Reading a strand of Hfq-related protein: a nanobody interface, one round at a time

The target is an Hfq-related domain-containing protein from Cyanophyceae, and the site considered here poses a mixed chemical problem. Greasy leucine and isoleucine side chains lie among acidic residues, a lysine and an asparagine, and part of the surface is a strand whose backbone can also form hydrogen bonds. A binder must cover the greasy parts without leaving the polar and charged groups poorly matched. The binder is a nanobody, a single antibody domain that makes contact mainly through its loops, the CDRs. Every structure and every binding effect described here was computed; nothing was measured, and whether any of these designs really binds is unknown.

Target sequence: MSEFNTDLPSIRKVQGYTKDKNSVEIKLLTNDLLLGTIIWQDPNCICLQDPNNLQILIWRHSIAFIRPK

Starting nanobody sequence: QVQLQESGGGLVQAGGSLRLSCAASGGTISDLSMAWFRQAPGKAREFAAGISGLDGSTDYEDSVKGRFTISRDNAKNTMYLQMNSLKPEDTAVYYCAARFRTRFYPLSEESSYYYWGKGTQVTVSS

Predicted starting complex, target first:
Amino acid sequence: MSEFNTDLPSIRKVQGYTKDKNSVEIKLLTNDLLLGTIIWQDPNCICLQDPNNLQILIWRHSIAFIRPK
Amino acid sequence: QVQLQESGGGLVQAGGSLRLSCAASGGTISDLSMAWFRQAPGKAREFAAGISGLDGSTDYEDSVKGRFTISRDNAKNTMYLQMNSLKPEDTAVYYCAARFRTRFYPLSEESSYYYWGKGTQVTVSS
């Protein structure tokens, strides 16, 4: 089993977005662009809530970038 | 922030044609899925046509299929609606709408759009 390393700067940045409820733009490797707030994360996934309150479970390795709006 | 400006509305006789334009600023339309919605007097706003930012695919409300063509010109950062064979029931305010490109909502889903223009009046006289 792998341990979730919360010391990584990328994880801490996502934790900050979640804590502050920042609106973020997420680009996927599929070329989709998503808008929402990150409501939680785990070792493999980020959960985004979009403006329609749809929760989208995104696997980290499918993400090209996360940008605050 | 993305801003949308419609133009090309006006008065036209039934059977005529108009081309609506929606110029975008503050963002690039290749990042966006975009649509035209219309609102006739006393009626709810309804979907007319949409175009996907993912693959350029289009969708149309049944009553406009074959008469309306949605398109865009990325170099001009502008979306268009060519409206042919216009009917009096096409009389409405036409709104340009945009969202980030995504496959998670159909193009016709009004609540998925978060950038909106002010609208342009189209009046089709009999």
């Amino acid at each position: 089993m792998s341990e979730f390393n919360t010391d990584l700067p990328s994880i801490r940045k996502v934790q900050g977005y979640t804590k502050d409820k920042n609106s973020v733009e997420i680009k996927l490797l599929t070329n989709d662009l998503l808008l929402g707030t990150i409501i939680w994360q785990d070792p493999n996934c980020i959960c985004l809530q979009d403006p329609n309150n749809l929760q989208i479970l995104i696997w980290r390795h499918s993400i090209a970038f996360i940008r605050p709006k | 922030q993305v801003q949308l400006q419609e133009s090309g509305g006006g008065l036209v006789q039934a059977g005529g044609s108009l081309r609506l334009s929606c110029a975008a600023s503050g963002g690039t339309i290749s990042d966006l899925s975009m649509a035209w919605f219309r609102q006739a007097p006393g009626k709810a706003r309804e979907f007319a046509a949409g175009i996907s930012g993912l693959d350029g695919s289009t969708d149309y409300e049944d009553s406009v299929k074959g008469r309306f063509t949605i398109s865009r010109d990325n170099a001009k950062n502008t979306m268009y609606l060519q409206m042919n064979s216009l009917k009096p029931e096409d009389t409405a305010v036409y709104y340009c709408a945009a969202r980030f490109r995504t496959r998670f909502y159909p193009l016709s889903e009004e609540s998925s759009y978060y950038y909106w223009g002010k609208g342009t009046q189209v009046t089709v006289s009999s």

Residues are numbered sequentially along each chain, not by an antibody scheme. In the starting model, the binder's CDR3 did most of the work. F100 packed against the target's E25, L33 and L35, F104 against L34 and I56, and Y114 against L35. R101 bonded to N31 and, backbone to backbone, to L33; T102 bonded to D32, and R103 formed a salt bridge with D32. Y105 reached D50 and L54, while the backbone of S111 bonded to N52. From the other loops, D31 in CDR1 touched L33, and L54 in CDR2 touched N31 and D32. Each round below was compared with the working design, meaning the best design so far.

Round 1 combined two CDR3 mutations, Y105->R and Y114->I. The pair ranked lower than the working design, which stayed as it was. Y105 had hydrogen bonded to the target's D50 and packed on L54, and Y114 had packed on L35. The model gave no reliable placement for the variant, so its new contacts are unknown. Both mutations removed an aromatic ring, which may have weakened the packing, but the pair cannot say which one mattered.

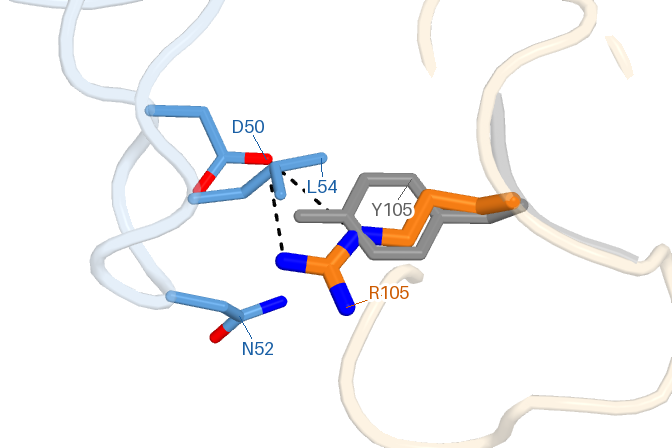
Close-up of Y105->R with target residues D50, N52 and L54; the old side chain is gray, the new one orange and the target blue. Here and below, any dashes link polar atoms that lie close in one sampled model; the text goes by what most predictions agree on, which may be fewer bonds.

Round 2 made Y114->I alone. Predicted binding was unchanged, and the working design was kept. The tyrosine had packed on the target's L35; the isoleucine packed on P51 instead. One greasy contact probably stood in for another. Since this mutation was tolerated by itself, the loss in the previous round points toward Y105->R, or toward the two acting together.

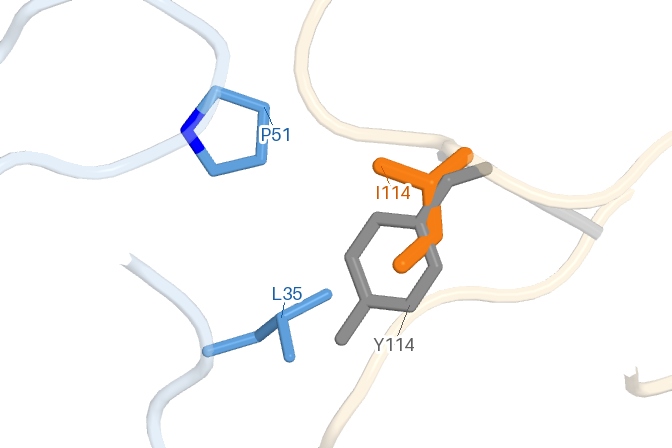
Close-up of Y114->I with target residues L35 and P51.

Round 3 turned to S111, near the end of CDR3, with S111->H. The calculation saw no real difference, so the working design did not change. S111 held the target's N52 through its backbone, and H111 did the same. A bond made by the backbone need not depend on the side chain, which probably explains the indifference.

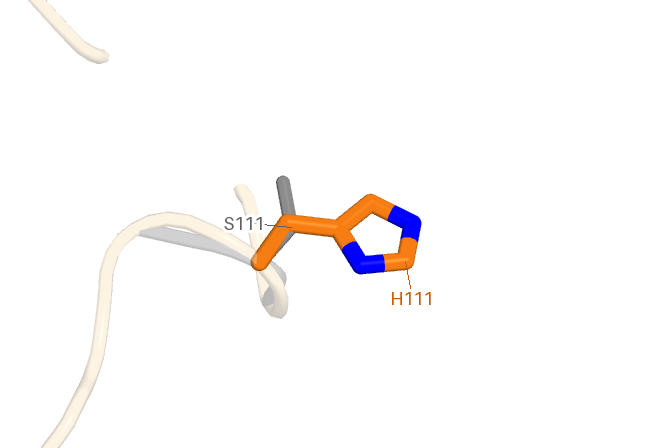
Close-up of S111->H, with the old binder laid onto the new pose; no target residue is close enough to be drawn.

Round 4 made R101->F in CDR3. It was computed to be unfavorable and was not carried forward. R101 sat in a busy spot: its side chain hydrogen bonded to both the backbone and the side chain of the target's N31, it packed on L33, and its backbone paired with that of L33. Its one awkward neighbor was K27, which is also positive. The variant's pose could not be trusted, but phenylalanine's side chain cannot form hydrogen bonds like those to N31, a likely part of the cost.

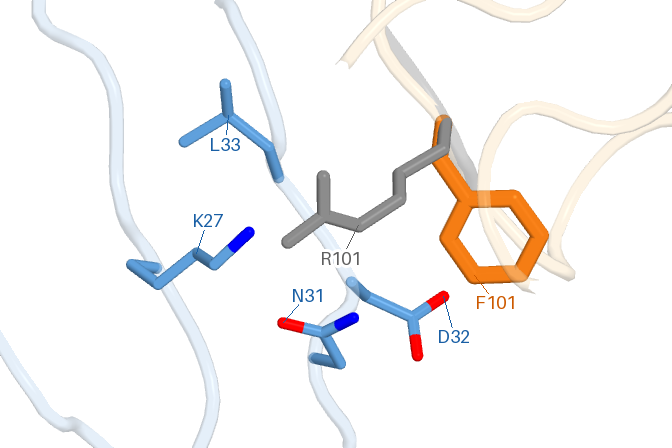
Close-up of R101->F with target residues K27, N31, D32 and L33.

Round 5 returned to position 114 with Y114->W. This was predicted to be tolerated, with no gain, and the working design stood. The tyrosine had packed on the target's L35; the larger tryptophan kept that contact and added P51. The extra contact did not translate into better predicted binding, and the contacts do not show why.

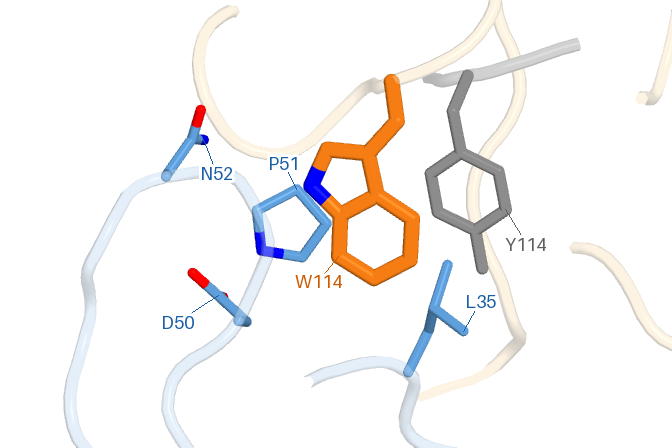
Close-up of Y114->W with target residues L35, D50, P51 and N52.

Round 6 moved to CDR2 with L54->P. The mutation was disfavored by the calculation and dropped. The binder's L54 had packed on the target's N31 and D32. No dependable pose emerged for the proline version, so the new contacts are unknown. Proline is smaller and more rigid than leucine, and may have filled this place less well.

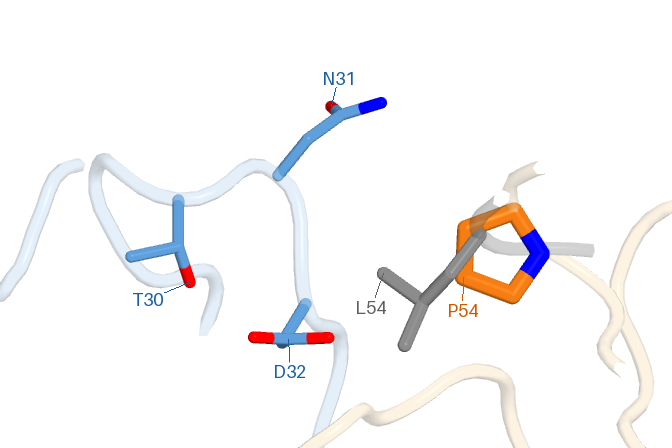
Close-up of L54->P with target residues T30, N31 and D32.

Round 7 paired S111->P with Y114->W, both in CDR3. Predicted binding was again about level, and the working design was retained. W114 packed on the target's L35 and P51, as it had when tested alone. At 111, the backbone hydrogen bond to N52 disappeared, leaving only a marginal contact. That bond therefore seems dispensable in this pairing, although the tryptophan could have masked a small cost.

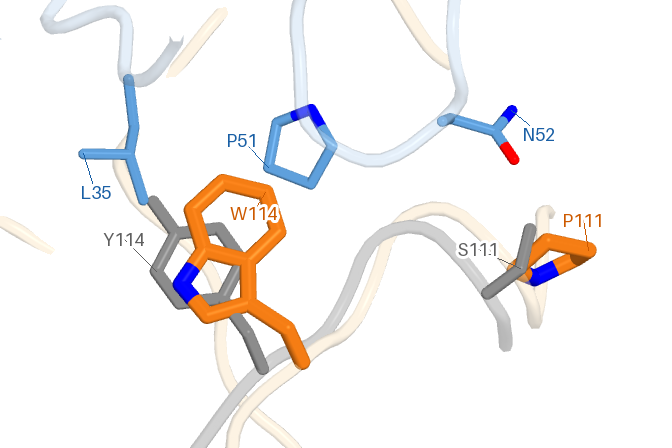
Close-up of Y114->W and S111->P with target residues L35, P51 and N52.

Round 8 joined R101->Y to S111->M, again in CDR3. The pair ranked about equal to the working design, which remained in place. The arginine had bonded to the target's N31 and L33, and the serine's backbone to N52. Without a trustworthy pose for the variant, there is no telling which of these contacts survived, and the contacts cannot explain the result.

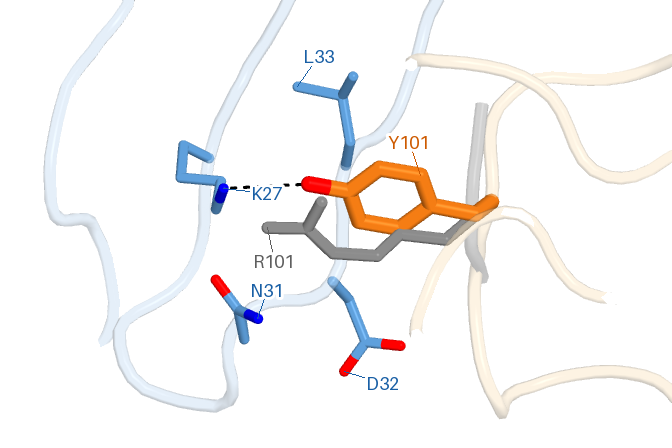
Close-up of R101->Y with target residues K27, N31, D32 and L33.

Round 9 combined R103->Y and S111->Q in CDR3. Predicted binding was unchanged, and neither mutation was kept. R103 had bonded through its side chain to the backbone of the target's T30 and formed a salt bridge with D32; Y103 kept only the backbone bond to D32. Q111 still held N52 through its backbone. Elsewhere, F104 gained packing on L28 and the backbone of Y113 gained a bond to N52, while Y105 lost its bond to D50. These gains may have offset the lost salt bridge.

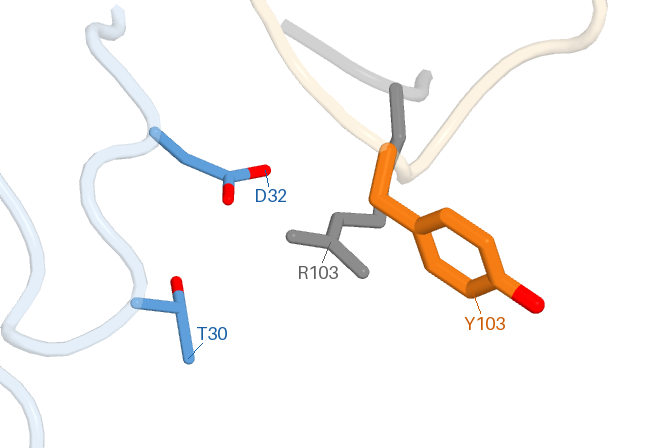
Close-up of R103->Y with target residues T30 and D32.

Round 10 tried R103->L with S112->N, its neighbor in the later part of CDR3. The pair was computed to be unfavorable, and the working design stayed. S112 had made only slight contact with the target's N52, whereas R103 had bonded to T30 and D32. The new pose was unreliable. Leucine cannot pair with the negative charge of D32, which may have contributed, but the two mutations were not separated.

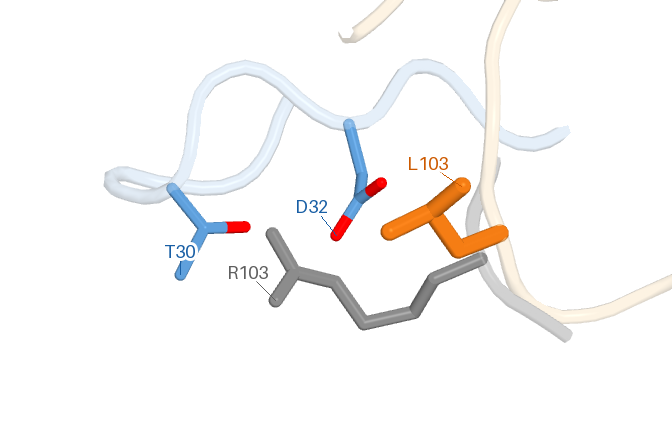
Close-up of R103->L with target residues T30 and D32.

Round 11 made S111->T alone. It ranked level with the working design and was not adopted. Threonine is close to serine in size and polarity, and its backbone kept the hydrogen bond to the target's N52. With so little altered at the interface, an unchanged prediction is unsurprising.

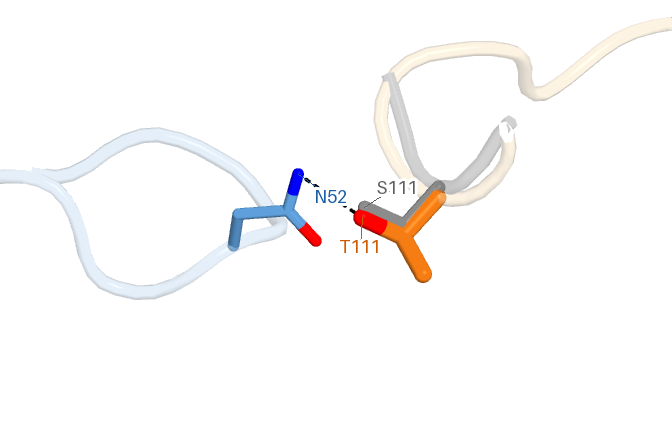
Close-up of S111->T with target residue N52.

Round 12 changed two CDR3 arginines together, R101->Q and R103->T. Predicted binding was reduced, and both arginines were retained. Between them they had bonded to the target's T30, N31, D32 and L33. The model settled on no convincing pose, so the surviving contacts are unknown. Both replacements are polar but uncharged, so neither could form the salt bridge that R103 made with D32. The share of the loss due to each is unresolved.

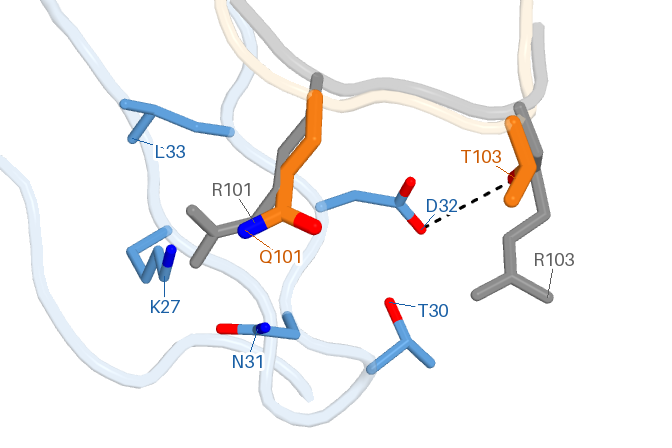
Close-up of R101->Q and R103->T with target residues K27, T30, N31, D32 and L33.

Round 13 tested R101->Y without a partner. It ranked lower, and the arginine stayed. The same tyrosine had been neutral alongside S111->M, so methionine may have compensated, or the difference may lie within the uncertainty of the calculation. Once more the pose was not dependable. Losing the arginine's bonds to the target's N31 is a plausible cause, but the model does not show it.

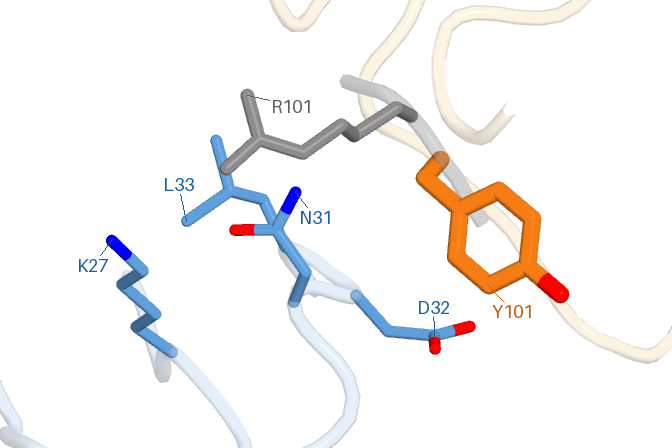
Close-up of R101->Y, with the variant laid onto the earlier design's pose, and target residues K27, N31, D32 and L33.

Round 14 made S111->K in CDR3. The mutation was favored by the calculation, and K111 entered the working design. Its backbone kept the bond to the target's N52. F104 now also packed on L28, and the backbone of Y113 bonded to N52, while Y105 lost its bond to D50. The contacts do not explain the improvement: the same shifts accompanied R103->Y with S111->Q, which brought no gain.

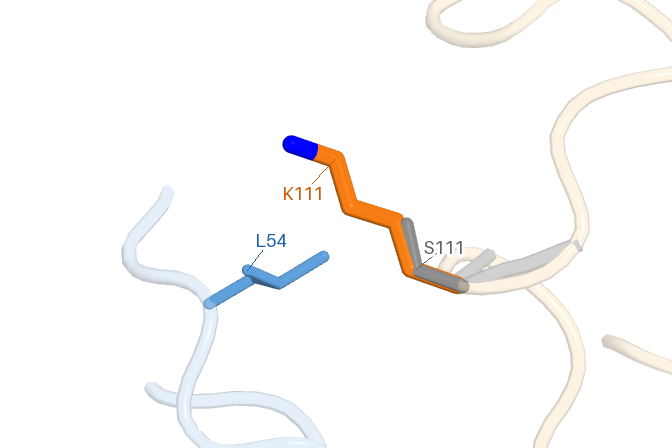
Close-up of S111->K, with the old binder laid onto the new pose, and target residue L54.

Round 15 made F104->L in CDR3, on top of K111. It was predicted to be advantageous, and L104 was carried forward. The phenylalanine had packed on the target's L28, L34 and I56; the leucine was modelled against I56 alone. Fewer contacts with a better ranking is a reminder that contact lists are not the whole story. A smaller greasy side chain may simply suit this spot better.

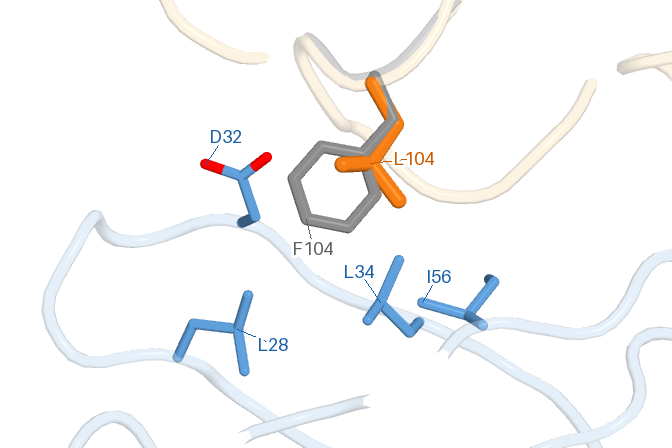
Close-up of F104->L with target residues L28, D32, L34 and I56.

Round 16 returned to R101 with R101->V. Predicted binding was reduced by a large margin, and the working design was kept. V101 preserved the backbone pairing with the target's L33 but lost the side-chain bonds to N31 and the packing on L33. Contacts from D31 to L33, L54 to D32 and F100 to L34 vanished too. Valine is short and nonpolar, so it could not replace the arginine's hydrogen bonds, and the backbone pairing was evidently not enough.

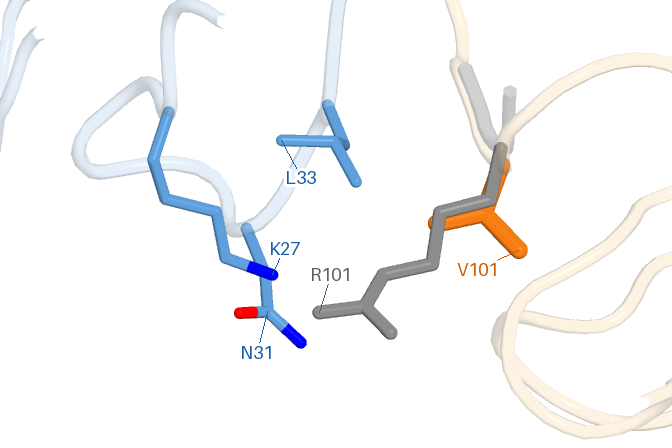
Close-up of R101->V with target residues K27, N31 and L33.

Round 17 combined F100->L and Y115->F in CDR3. The pair ranked higher, and both mutations joined the working design. L100 kept all the packing that F100 had made, on the target's E25, L33, L34 and L35. Position 115 only grazed L35 before and after. Leucine evidently covers the same greasy surface with less bulk, but the contacts do not explain the gain, and the two mutations were never tested apart.

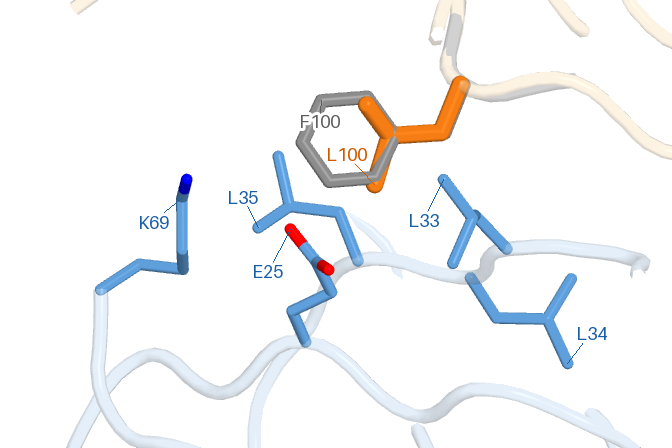
Close-up of F100->L with target residues E25, L33, L34, L35 and K69.

Round 18 tested R101->Y in this newer setting. It was computed to be unfavorable, and R101 remained. This time the pose could be read: Y101 bonded to the target's K27, packed on D32 and L33, and kept the backbone pairing with L33. It lost both side-chain bonds to N31, and L54 no longer packed on D32. The new bond to K27 apparently did not make up for those losses.

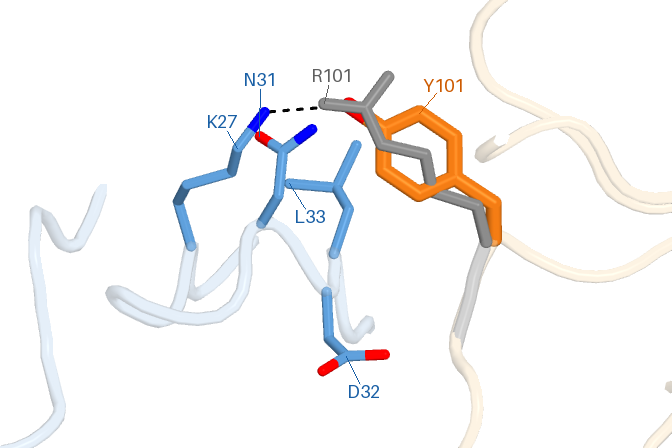
Close-up of R101->Y with target residues K27, N31, D32 and L33.

Round 19 paired L100->I with T102->Y in CDR3. The pair was predicted to be strongly damaging, and neither mutation was kept. I100 packed on the same target residues as L100. Y102 still packed on D32 and L34 but lost the threonine's hydrogen bond to D32, and L104 lost its contact with L34. The bulk of the tyrosine may have disturbed its surroundings, though the pair leaves the blame unassigned.

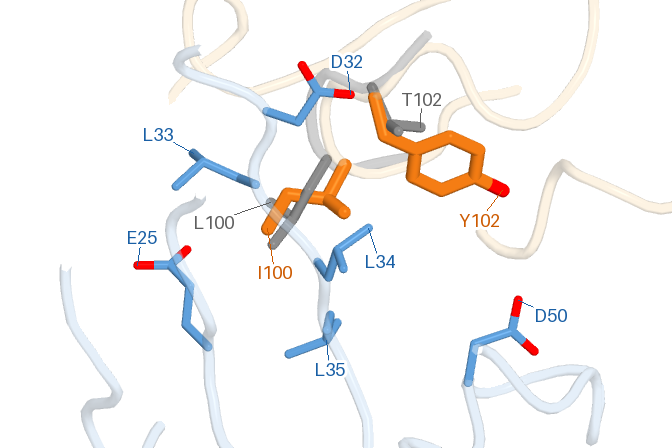
Close-up of L100->I and T102->Y with target residues E25, D32, L33, L34, L35 and D50.

The best design overall was therefore the one reached in round 17, carrying F100->L, F104->L, S111->K and Y115->F. It is predicted to bind far better than the starting nanobody, and its modelled interface is confident.

Final nanobody sequence: QVQLQESGGGLVQAGGSLRLSCAASGGTISDLSMAWFRQAPGKAREFAAGISGLDGSTDYEDSVKGRFTISRDNAKNTMYLQMNSLKPEDTAVYYCAARLRTRLYPLSEEKSYYFWGKGTQVTVSS

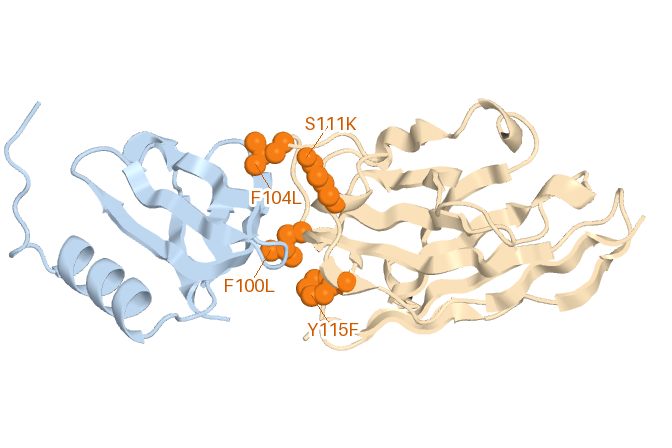
The whole final complex, with the target in pale blue, the binder in pale orange and the side chains that differ from the start as orange spheres.

What does this target want from a binder? The predictions favor an arginine at 101, where the side chain can bond to the target's N31 beside L33. Phenylalanine, valine and tyrosine each ranked lower there alone; only tyrosine with S111->M broke even. The nearby K27 did not make a neutral replacement worthwhile.

Around that arginine, the predictions favor compact greasy side chains. Leucine at 104 improved on phenylalanine against the L34 and I56 surface, and leucine at 100 suits the surface formed by E25, L33, L34 and L35, although its gain came together with Y115->F. In CDR2, leucine at 54 is worth keeping, and proline there is best avoided.

Other positions are looser or less settled. At 111 the backbone bond to N52 tolerates several side chains, and only lysine improved the prediction, for reasons the contacts do not reveal. Position 114 accepts tyrosine, isoleucine or tryptophan. Arginine at 103 matches the charge of D32, but it was only ever changed alongside another residue, once without loss. Threonine at 102 and tyrosine at 105 are sensible to keep, since a bulky tyrosine at 102 and an arginine at 105 appeared only in pairs that ranked lower.